# Antibody side chains against a Weissella KTSC domain

The site on this KTSC domain-containing protein from Weissella posed a mixed chemical problem. Its helices and adjoining loops displayed leucines, aromatic rings and a proline beside carboxylates, histidines and a glutamine. An antibody Fv had to cover the nonpolar surface while leaving the polar groups with partners or access to water.

Target sequence: MEWIPVVSSNLNAIYYDAADSTIYINFKNGTAYAYPNTSIELFNDLLSAPSKGQFHHLYIKHLPYRRIS

Starting Fv: VH: QVQLQQSGPELEKPGASVKISCKASGYTFTSYVMNWVKQSHGKSLEWIGLINPDSGYTSYNQKFRGKATLTVDKSSSTAYMDLLSLTSEDSAVYFCARFDPRTFSLAYWGSGTPVTVSS VL: DIELTQSPAIMSASPGEKVTMTCSASSSVDNMHWYQQKSGTSPKRWIYDTSKLASGVPGRFSGSGSGNSYSLTISSVEAEDDATYYCQQFDNLKTTFGSGTKVEIK

Here is the predicted structure of the unmutated complex.
Amino acid sequence: MEWIPVVSSNLNAIYYDAADSTIYINFKNGTAYAYPNTSIELFNDLLSAPSKGQFHHLYIKHLPYRRIS
Amino acid sequence: QVQLQQSGPELEKPGASVKISCKASGYTFTSYVMNWVKQSHGKSLEWIGLINPDSGYTSYNQKFRGKATLTVDKSSSTAYMDLLSLTSEDSAVYFCARFDPRTFSLAYWGSGTPVTVSS
Amino acid sequence: DIELTQSPAIMSASPGEKVTMTCSASSSVDNMHWYQQKSGTSPKRWIYDTSKLASGVPGRFSGSGSGNSYSLTISSVEAEDDATYYCQQFDNLKTTFGSGTKVEIK
């Protein structure tokens, strides 16, 4: 699937898979996480946020997740 | 339309506690971080803290740790702030305000709750 | 924590004058937001992301700046602009406000 590169101190790229309602985040340290049961609206807010690291901390970090790399 | 309806004015004695409410309508309550702001003497705005209503995550201004506690009730779409051990310095108007997640600005503000602590 | 210093604290202007107020940050910030508050009311978001006007804000208002220095300008003040204006930033999971600039319209 197609990762969207982002400008961030901590995040490298993000992606939303509508088929499984999941936000995917690739971090600059090489790790990647899946956040199931998340909306496209949350993803679009992340994509538009002025600091994606702060957005992740406020809205995403505490959600259920699965590490994928 | 987004509305933040705050509880009415409070008059308390030193040493008491008070719980202020902020009932949200017109949006999905759990999708947006709620902030609380103090305004003393009609001048300064001081940020107290924020809460994510979905996860319960909080961040506080260090000045208000031990003074303010932020909670939510998801079922009633209501944010709460408890102020403990009141002193005259706590006399102020207290606002809830919702973040715009795309800018981290405070797009919507409650009506304000005046708290007066008598000496 | 980042401190925001607003200047001037109070200013007077006559209708039609141009006014500019500043907000200085103790450390570089990415954006500045501005709020208008009239006596006895809640603040209203006025300018966000440094230069974008909130819905319903007259075109005579503008915002600019970067780094440590930001400004709000009213190109030709009107009586309804009599209010206090606050700047705000968010960084390191904390919000801070400036002390405000009160604009009095004669």

All structures and binding outcomes described here came from computation, and none was measured. Numbering runs sequentially along each chain, without an antibody scheme. Binder residues are marked heavy or light, and all others belong to the target. Each mutant was built on the template, meaning the best design up to that point, which at first was the starting Fv.

## Mutant 1

Light p.Phe90Val was predicted to be very harmful. In the template, this CDR-L3 phenylalanine rested against target Gln54 and Leu58. With valine, the Fv could not be placed reliably, so the new contacts were unknown. A short, branched side chain probably could not fill the space left by the ring. The starting Fv remained the template.

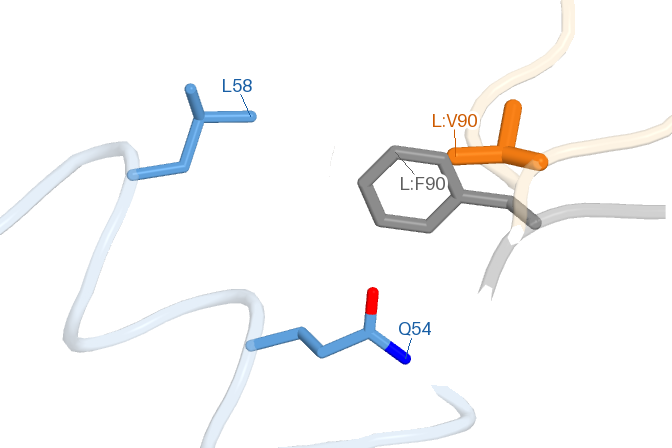
Light p.Phe90Val beside target Gln54 and Leu58, with the old side chain in gray, the new one in orange and target residues in blue. Throughout, dashed lines are the polar contacts of just the one model drawn; the description keeps to bonds found in a majority of the models.

## Mutant 2

With heavy p.Pro101Arg, the modelled interaction got stronger. The CDR-H3 proline had lain against target Asp45 and Tyr59. Arginine kept both, reached Leu42 and Phe55, and formed a salt bridge with Asp45. Its long aliphatic stem and charged tip appeared to suit a nonpolar patch bordered by an acid. Elsewhere, target His62 traded its packing with heavy Tyr57 for a hydrogen bond with heavy Asp54. This mutant became the template.

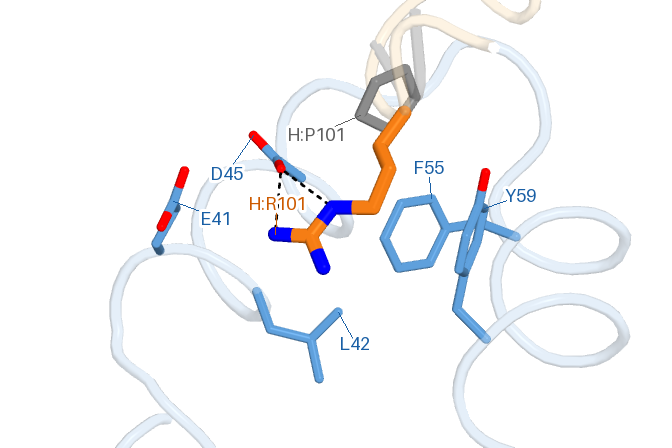
Heavy p.Pro101Arg among target Glu41, Leu42, Asp45, Phe55 and Tyr59.

## Mutant 3

Heavy p.Thr103Phe / light p.Phe90Tyr came out behind in the prediction. In CDR-H3, the new phenylalanine covered target Pro50, which threonine had only grazed, but heavy Phe104 lost its own contact there. Light Tyr90 kept Gln54 and gave up Leu58, perhaps because the added hydroxyl shifted the ring.

Heavy Tyr57, Phe99 and Arg102 gained contacts with target His62, Leu58 and Ser48, respectively, while heavy Asp54 lost its bond to His62 and heavy Arg101 left Leu42. Neither replacement could be blamed alone, and neither was kept.

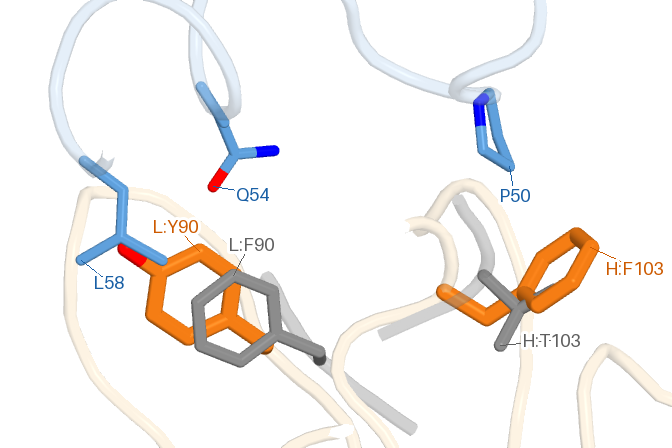
Heavy p.Thr103Phe / light p.Phe90Tyr with target Pro50, Gln54 and Leu58.

## Mutant 4

The pair heavy p.Tyr57Ile / light p.Leu93Ile was predicted to destabilize the complex and was dropped. The CDR-H2 tyrosine had leaned on target His57 and Leu58, whereas isoleucine only brushed His57 and His62. Heavy Leu50 also lost its packing against Leu58. In CDR-L3, light Ile93 reproduced the leucine's backbone hydrogen bond to Gln54 and its contacts with Gln54, His57 and Leu58. The missing ring therefore seemed the likelier cause, although it was not tested separately.

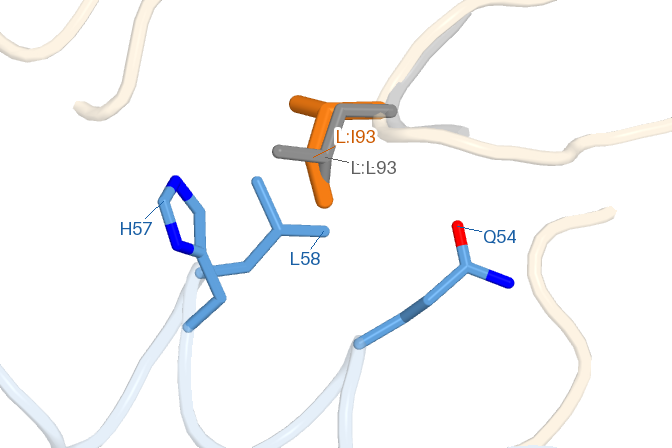
Light p.Leu93Ile against target Gln54, His57 and Leu58.

## Mutant 5

The Fv carrying heavy p.Thr103Asp / light p.Asn31Pro was expected to be a stronger binder. Both original residues had only skimmed target Pro50. The aspartate stayed just as peripheral, but the CDR-L1 proline settled against Pro50, while heavy Arg102 lost its contact with Ser48. Two proline rings can bury nonpolar surface with little loss of flexibility, which may have helped, though the credit belonged to the pair. Both replacements entered the template.

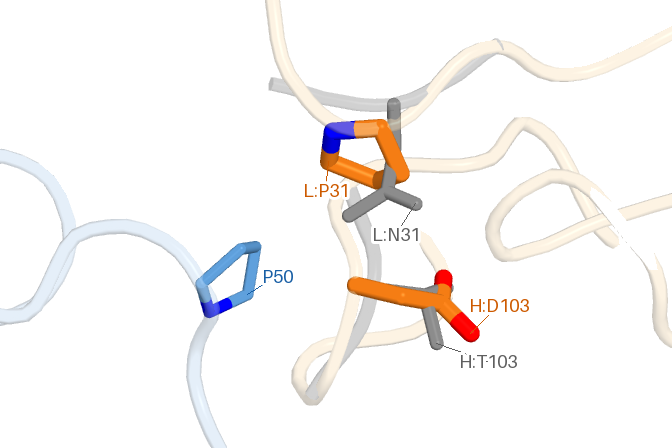
Heavy p.Thr103Asp / light p.Asn31Pro around target Pro50.

## Mutant 6

Heavy p.Leu50Phe made the modelled interaction much weaker. The CDR-H2 leucine had made only glancing contact with target Leu58, and phenylalanine pressed directly against it. However, heavy Val33 and heavy Tyr57 both lost Leu58, and the backbone hydrogen bond from heavy Val33 to Tyr59 disappeared. The larger ring apparently won its contact by crowding out its neighbours. The template kept leucine.

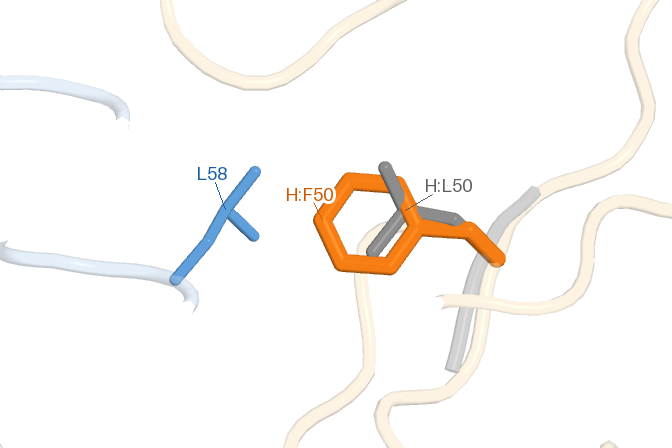
Heavy p.Leu50Phe next to target Leu58.

## Mutant 7

Heavy p.Leu50Tyr came out far behind in the prediction and was discarded. Like phenylalanine, tyrosine engaged target Leu58 more fully than leucine had. The price was also the same: heavy Val33 and heavy Tyr57 came off Leu58, and the backbone bond to Tyr59 broke. The repeated pattern suggested too little room for an aromatic ring, with or without a hydroxyl.

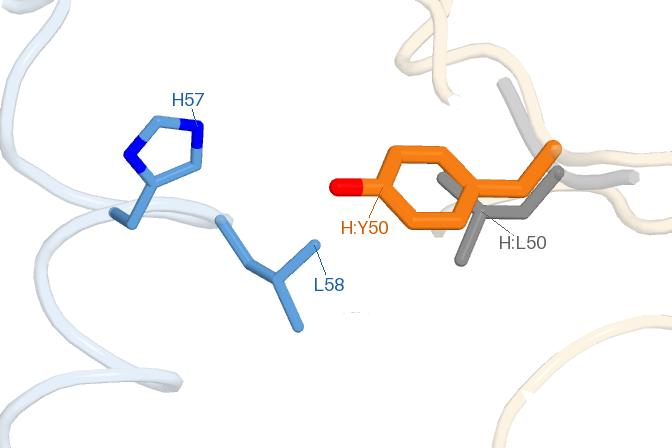
Heavy p.Leu50Tyr next to target His57 and Leu58.

## Mutant 8

The reversion heavy p.Arg101Pro was predicted to destabilize the complex severely. Arginine had spanned target Leu42, Phe55 and Tyr59 while pairing with Asp45. No dependable arrangement emerged for the proline mutant, so its contacts could not be compared. The loss of both reach and positive charge was a plausible explanation, and arginine stayed.

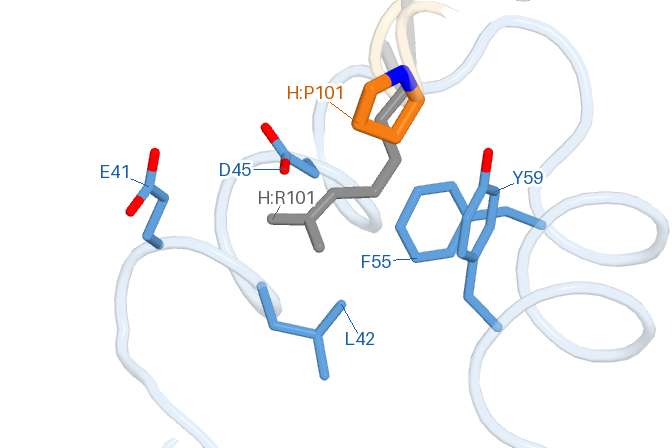
Heavy p.Arg101Pro among target Glu41, Leu42, Asp45, Phe55 and Tyr59.

## Mutant 9

Heavy p.Arg101Lys / p.Asp103Phe was predicted to be harmless, about level with the template, which was retained. Lysine lay along target Asp45, Phe55 and Tyr59, without arginine's salt bridge or Leu42 contact. Phenylalanine met Pro50 more fully than aspartate had, as heavy Phe104 withdrew from it. Heavy Arg102 regained Ser48, and heavy Val33 lost Leu58. Another long cation thus seemed acceptable at heavy position 101, although the second replacement might have masked a cost.

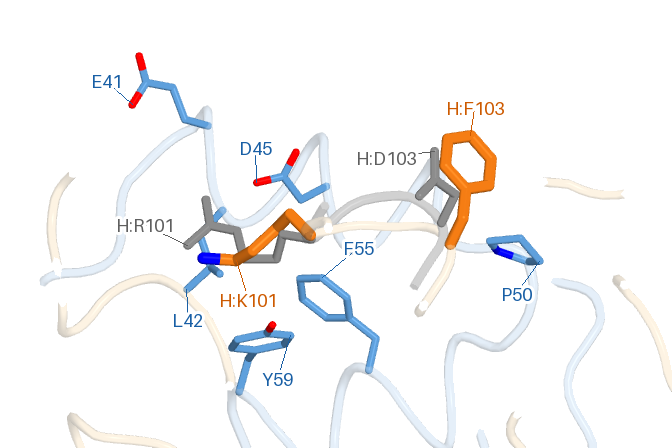
Heavy p.Arg101Lys / p.Asp103Phe with target residues including Asp45, Pro50, Phe55 and Tyr59.

## Mutant 10

With heavy p.Asp54Gly / p.Arg101Pro, the Fv was expected to be a much weaker binder. The CDR-H2 aspartate had touched and hydrogen-bonded to target His62. Glycine made no lasting contact, though heavy Tyr57 picked up that histidine. Proline met Asp45 and Tyr59 but lacked arginine's salt bridge and its reach to Leu42 and Phe55. Since proline alone had been very harmful in the prediction, the glycine's share was unclear. Neither was carried forward.

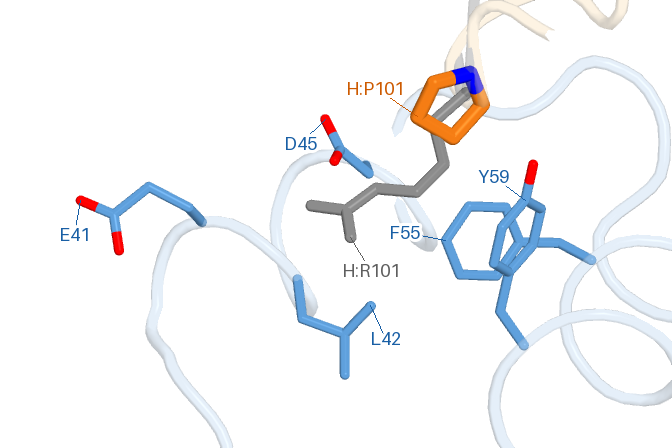
The heavy p.Arg101Pro replacement beside target Glu41, Leu42, Asp45, Phe55 and Tyr59.

## Mutant 11

Heavy p.Tyr57Phe / p.Arg101Gly was predicted to be strongly harmful, leaving the template unchanged. Tyrosine had contacted target His57 and Leu58, and arginine had covered the patch beside Asp45. The mutant gave no trustworthy binding geometry. Removing the whole arginine side chain, and perhaps loosening CDR-H3, seemed more drastic than removing a hydroxyl, but the two effects could not be separated.

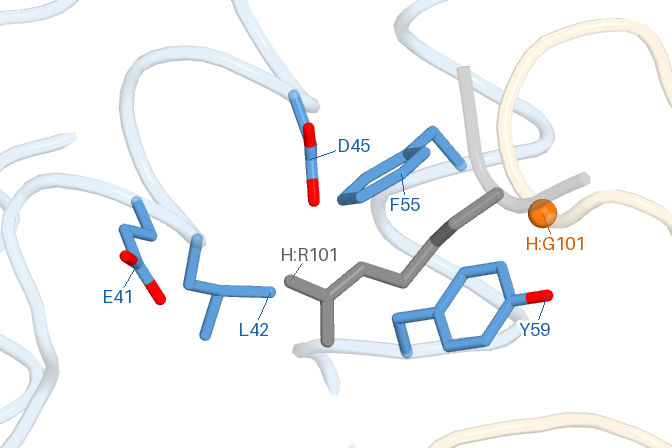
Heavy p.Arg101Gly among target Glu41, Leu42, Asp45, Phe55 and Tyr59.

## Mutant 12

The modelled interaction got far weaker with heavy p.Val33Tyr. This CDR-H1 valine had nestled against target Leu58 and Tyr59 and made a backbone hydrogen bond to the latter. The tyrosine mutant could not be positioned with confidence. Where the main chain approached the target so closely, a bulky ring probably did not fit. Valine was retained.

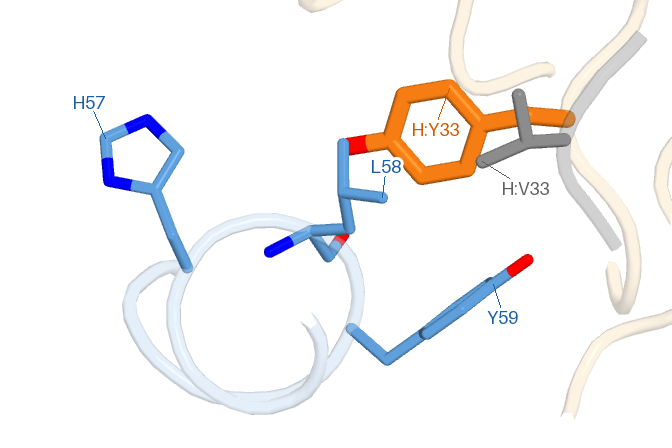
Heavy p.Val33Tyr facing target His57, Leu58 and Tyr59.

## Mutant 13

Light p.Phe90Leu / p.Asn92Met fell far behind the template in the prediction and was set aside. Leucine still touched target Gln54 but no longer reached Leu58. Methionine preserved the asparagine's hydrogen bond to Gln54, which ran through the backbone and needed no particular side chain. The lost Leu58 contact was the visible difference and a likely cause, though a cost from methionine could not be excluded.

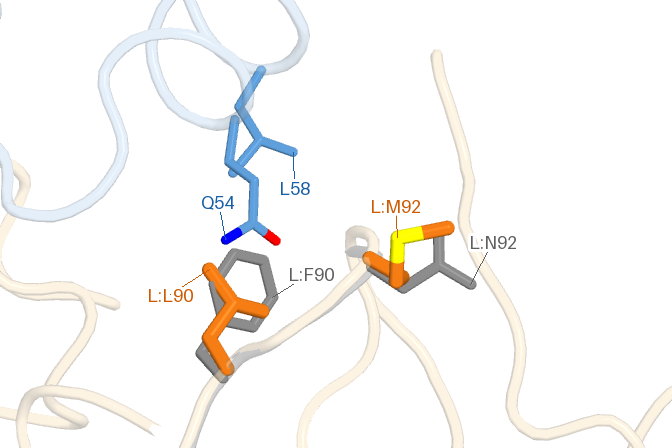
Light p.Phe90Leu / p.Asn92Met beside target Gln54 and Leu58.

## Mutant 14

Heavy p.Ser31Asn / p.Tyr32Ile was predicted to stabilize the complex. Both CDR-H1 positions sat at the fringe of target Tyr59 before and after, and the only other change was that heavy Phe104 lost Pro50. The contacts did not explain the gain. Both replacements were carried into the template.

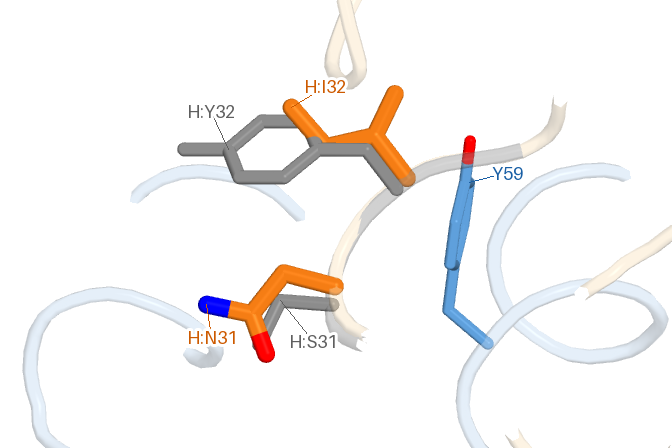
Heavy p.Ser31Asn / p.Tyr32Ile near target Tyr59.

## Mutant 15

Heavy p.Asp103Pro was expected to give a far weaker binder. In this template the aspartate rested against target Pro50, which the new proline hardly reached. Other contacts were gained: heavy Leu50 met Leu58, heavy Arg101 packed against Asp45, and heavy Arg102 formed a salt bridge with that acid. These did not compensate, possibly because proline's restricted backbone strained CDR-H3. Aspartate stayed.

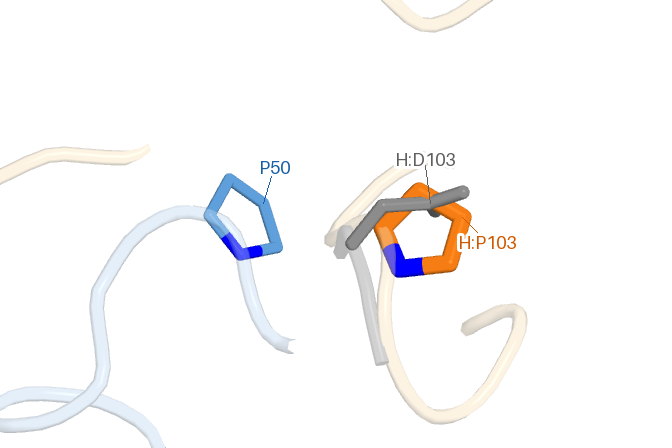
Heavy p.Asp103Pro beside target Pro50.

## Mutant 16

Heavy p.Tyr57Lys / light p.Phe90Leu was predicted to destabilize the complex greatly and was not adopted. Lysine hydrogen-bonded to target His57 but gave up the tyrosine's packing against His57 and Leu58. Light Leu90 kept its backbone bond and packing with Gln54 while losing Leu58. Heavy Val33 also lost Leu58, and light Leu93 lost both its bond and its packing with Gln54. Removing the two rings together seemed to open up the nonpolar enclosure around Leu58.

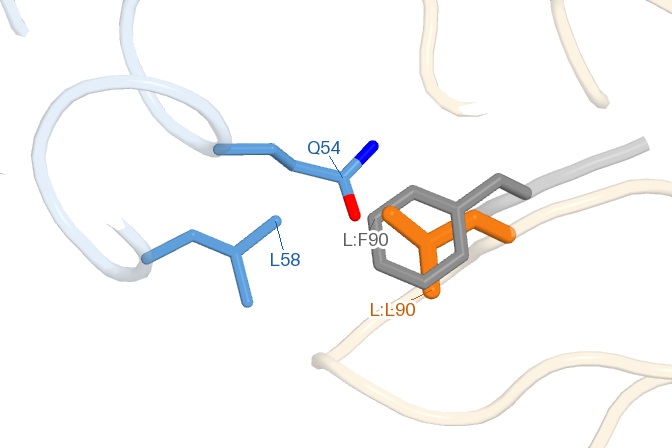
Light p.Phe90Leu beside target Gln54 and Leu58.

## The resulting design

The best design was mutant 14, which combined heavy p.Ser31Asn / p.Tyr32Ile / p.Pro101Arg / p.Thr103Asp with light p.Asn31Pro. It came out far ahead of the starting Fv in the prediction, and its interface was modelled with confidence.

Final Fv: VH: QVQLQQSGPELEKPGASVKISCKASGYTFTNIVMNWVKQSHGKSLEWIGLINPDSGYTSYNQKFRGKATLTVDKSSSTAYMDLLSLTSEDSAVYFCARFDRRDFSLAYWGSGTPVTVSS VL: DIELTQSPAIMSASPGEKVTMTCSASSSVDPMHWYQQKSGTSPKRWIYDTSKLASGVPGRFSGSGSGNSYSLTISSVEAEDDATYYCQQFDNLKTTFGSGTKVEIK

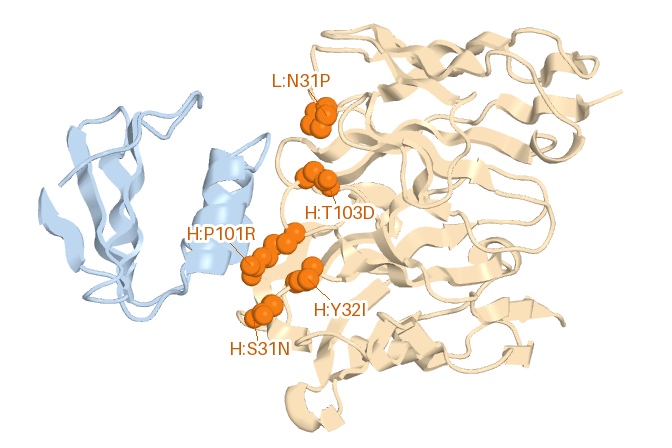
The whole final complex, with the target in pale blue, the binder in pale orange and the side chains that differ from the start as orange spheres.

## What this target wanted from a binder

The predictions favored a closely fitted nonpolar enclosure around target Leu58, formed by aromatic heavy Tyr57, heavy Phe104 and light Phe90 together with aliphatic heavy Val33 and light Leu93. Beside it, they favored a long cation at heavy position 101 to cover Phe55 and Tyr59 and approach Asp45. Arginine was the only replacement predicted to help on its own, and lysine was tolerated within a pair.

Hydrogen bonds ringed this core. The backbone at light positions 90, 92 and 93 held Gln54, heavy Val33 bonded to Tyr59, heavy Asn52 to the Leu58 backbone, and heavy Asp54 to His62. Light Pro31 and heavy Asp103 flanked Pro50 and were favored as a pair, as were the peripheral heavy Asn31 and heavy Ile32.

The predictions disfavored aromatic bulk at heavy positions 33 and 50, proline at heavy positions 101 and 103, and valine at light position 90. Mutants with leucine or tyrosine at light 90, isoleucine or lysine at heavy 57, or glycine at heavy 101 also fell behind, though always with a second replacement present. An added contact with Leu58 was a poor trade in the models when it displaced the residues already holding that side chain.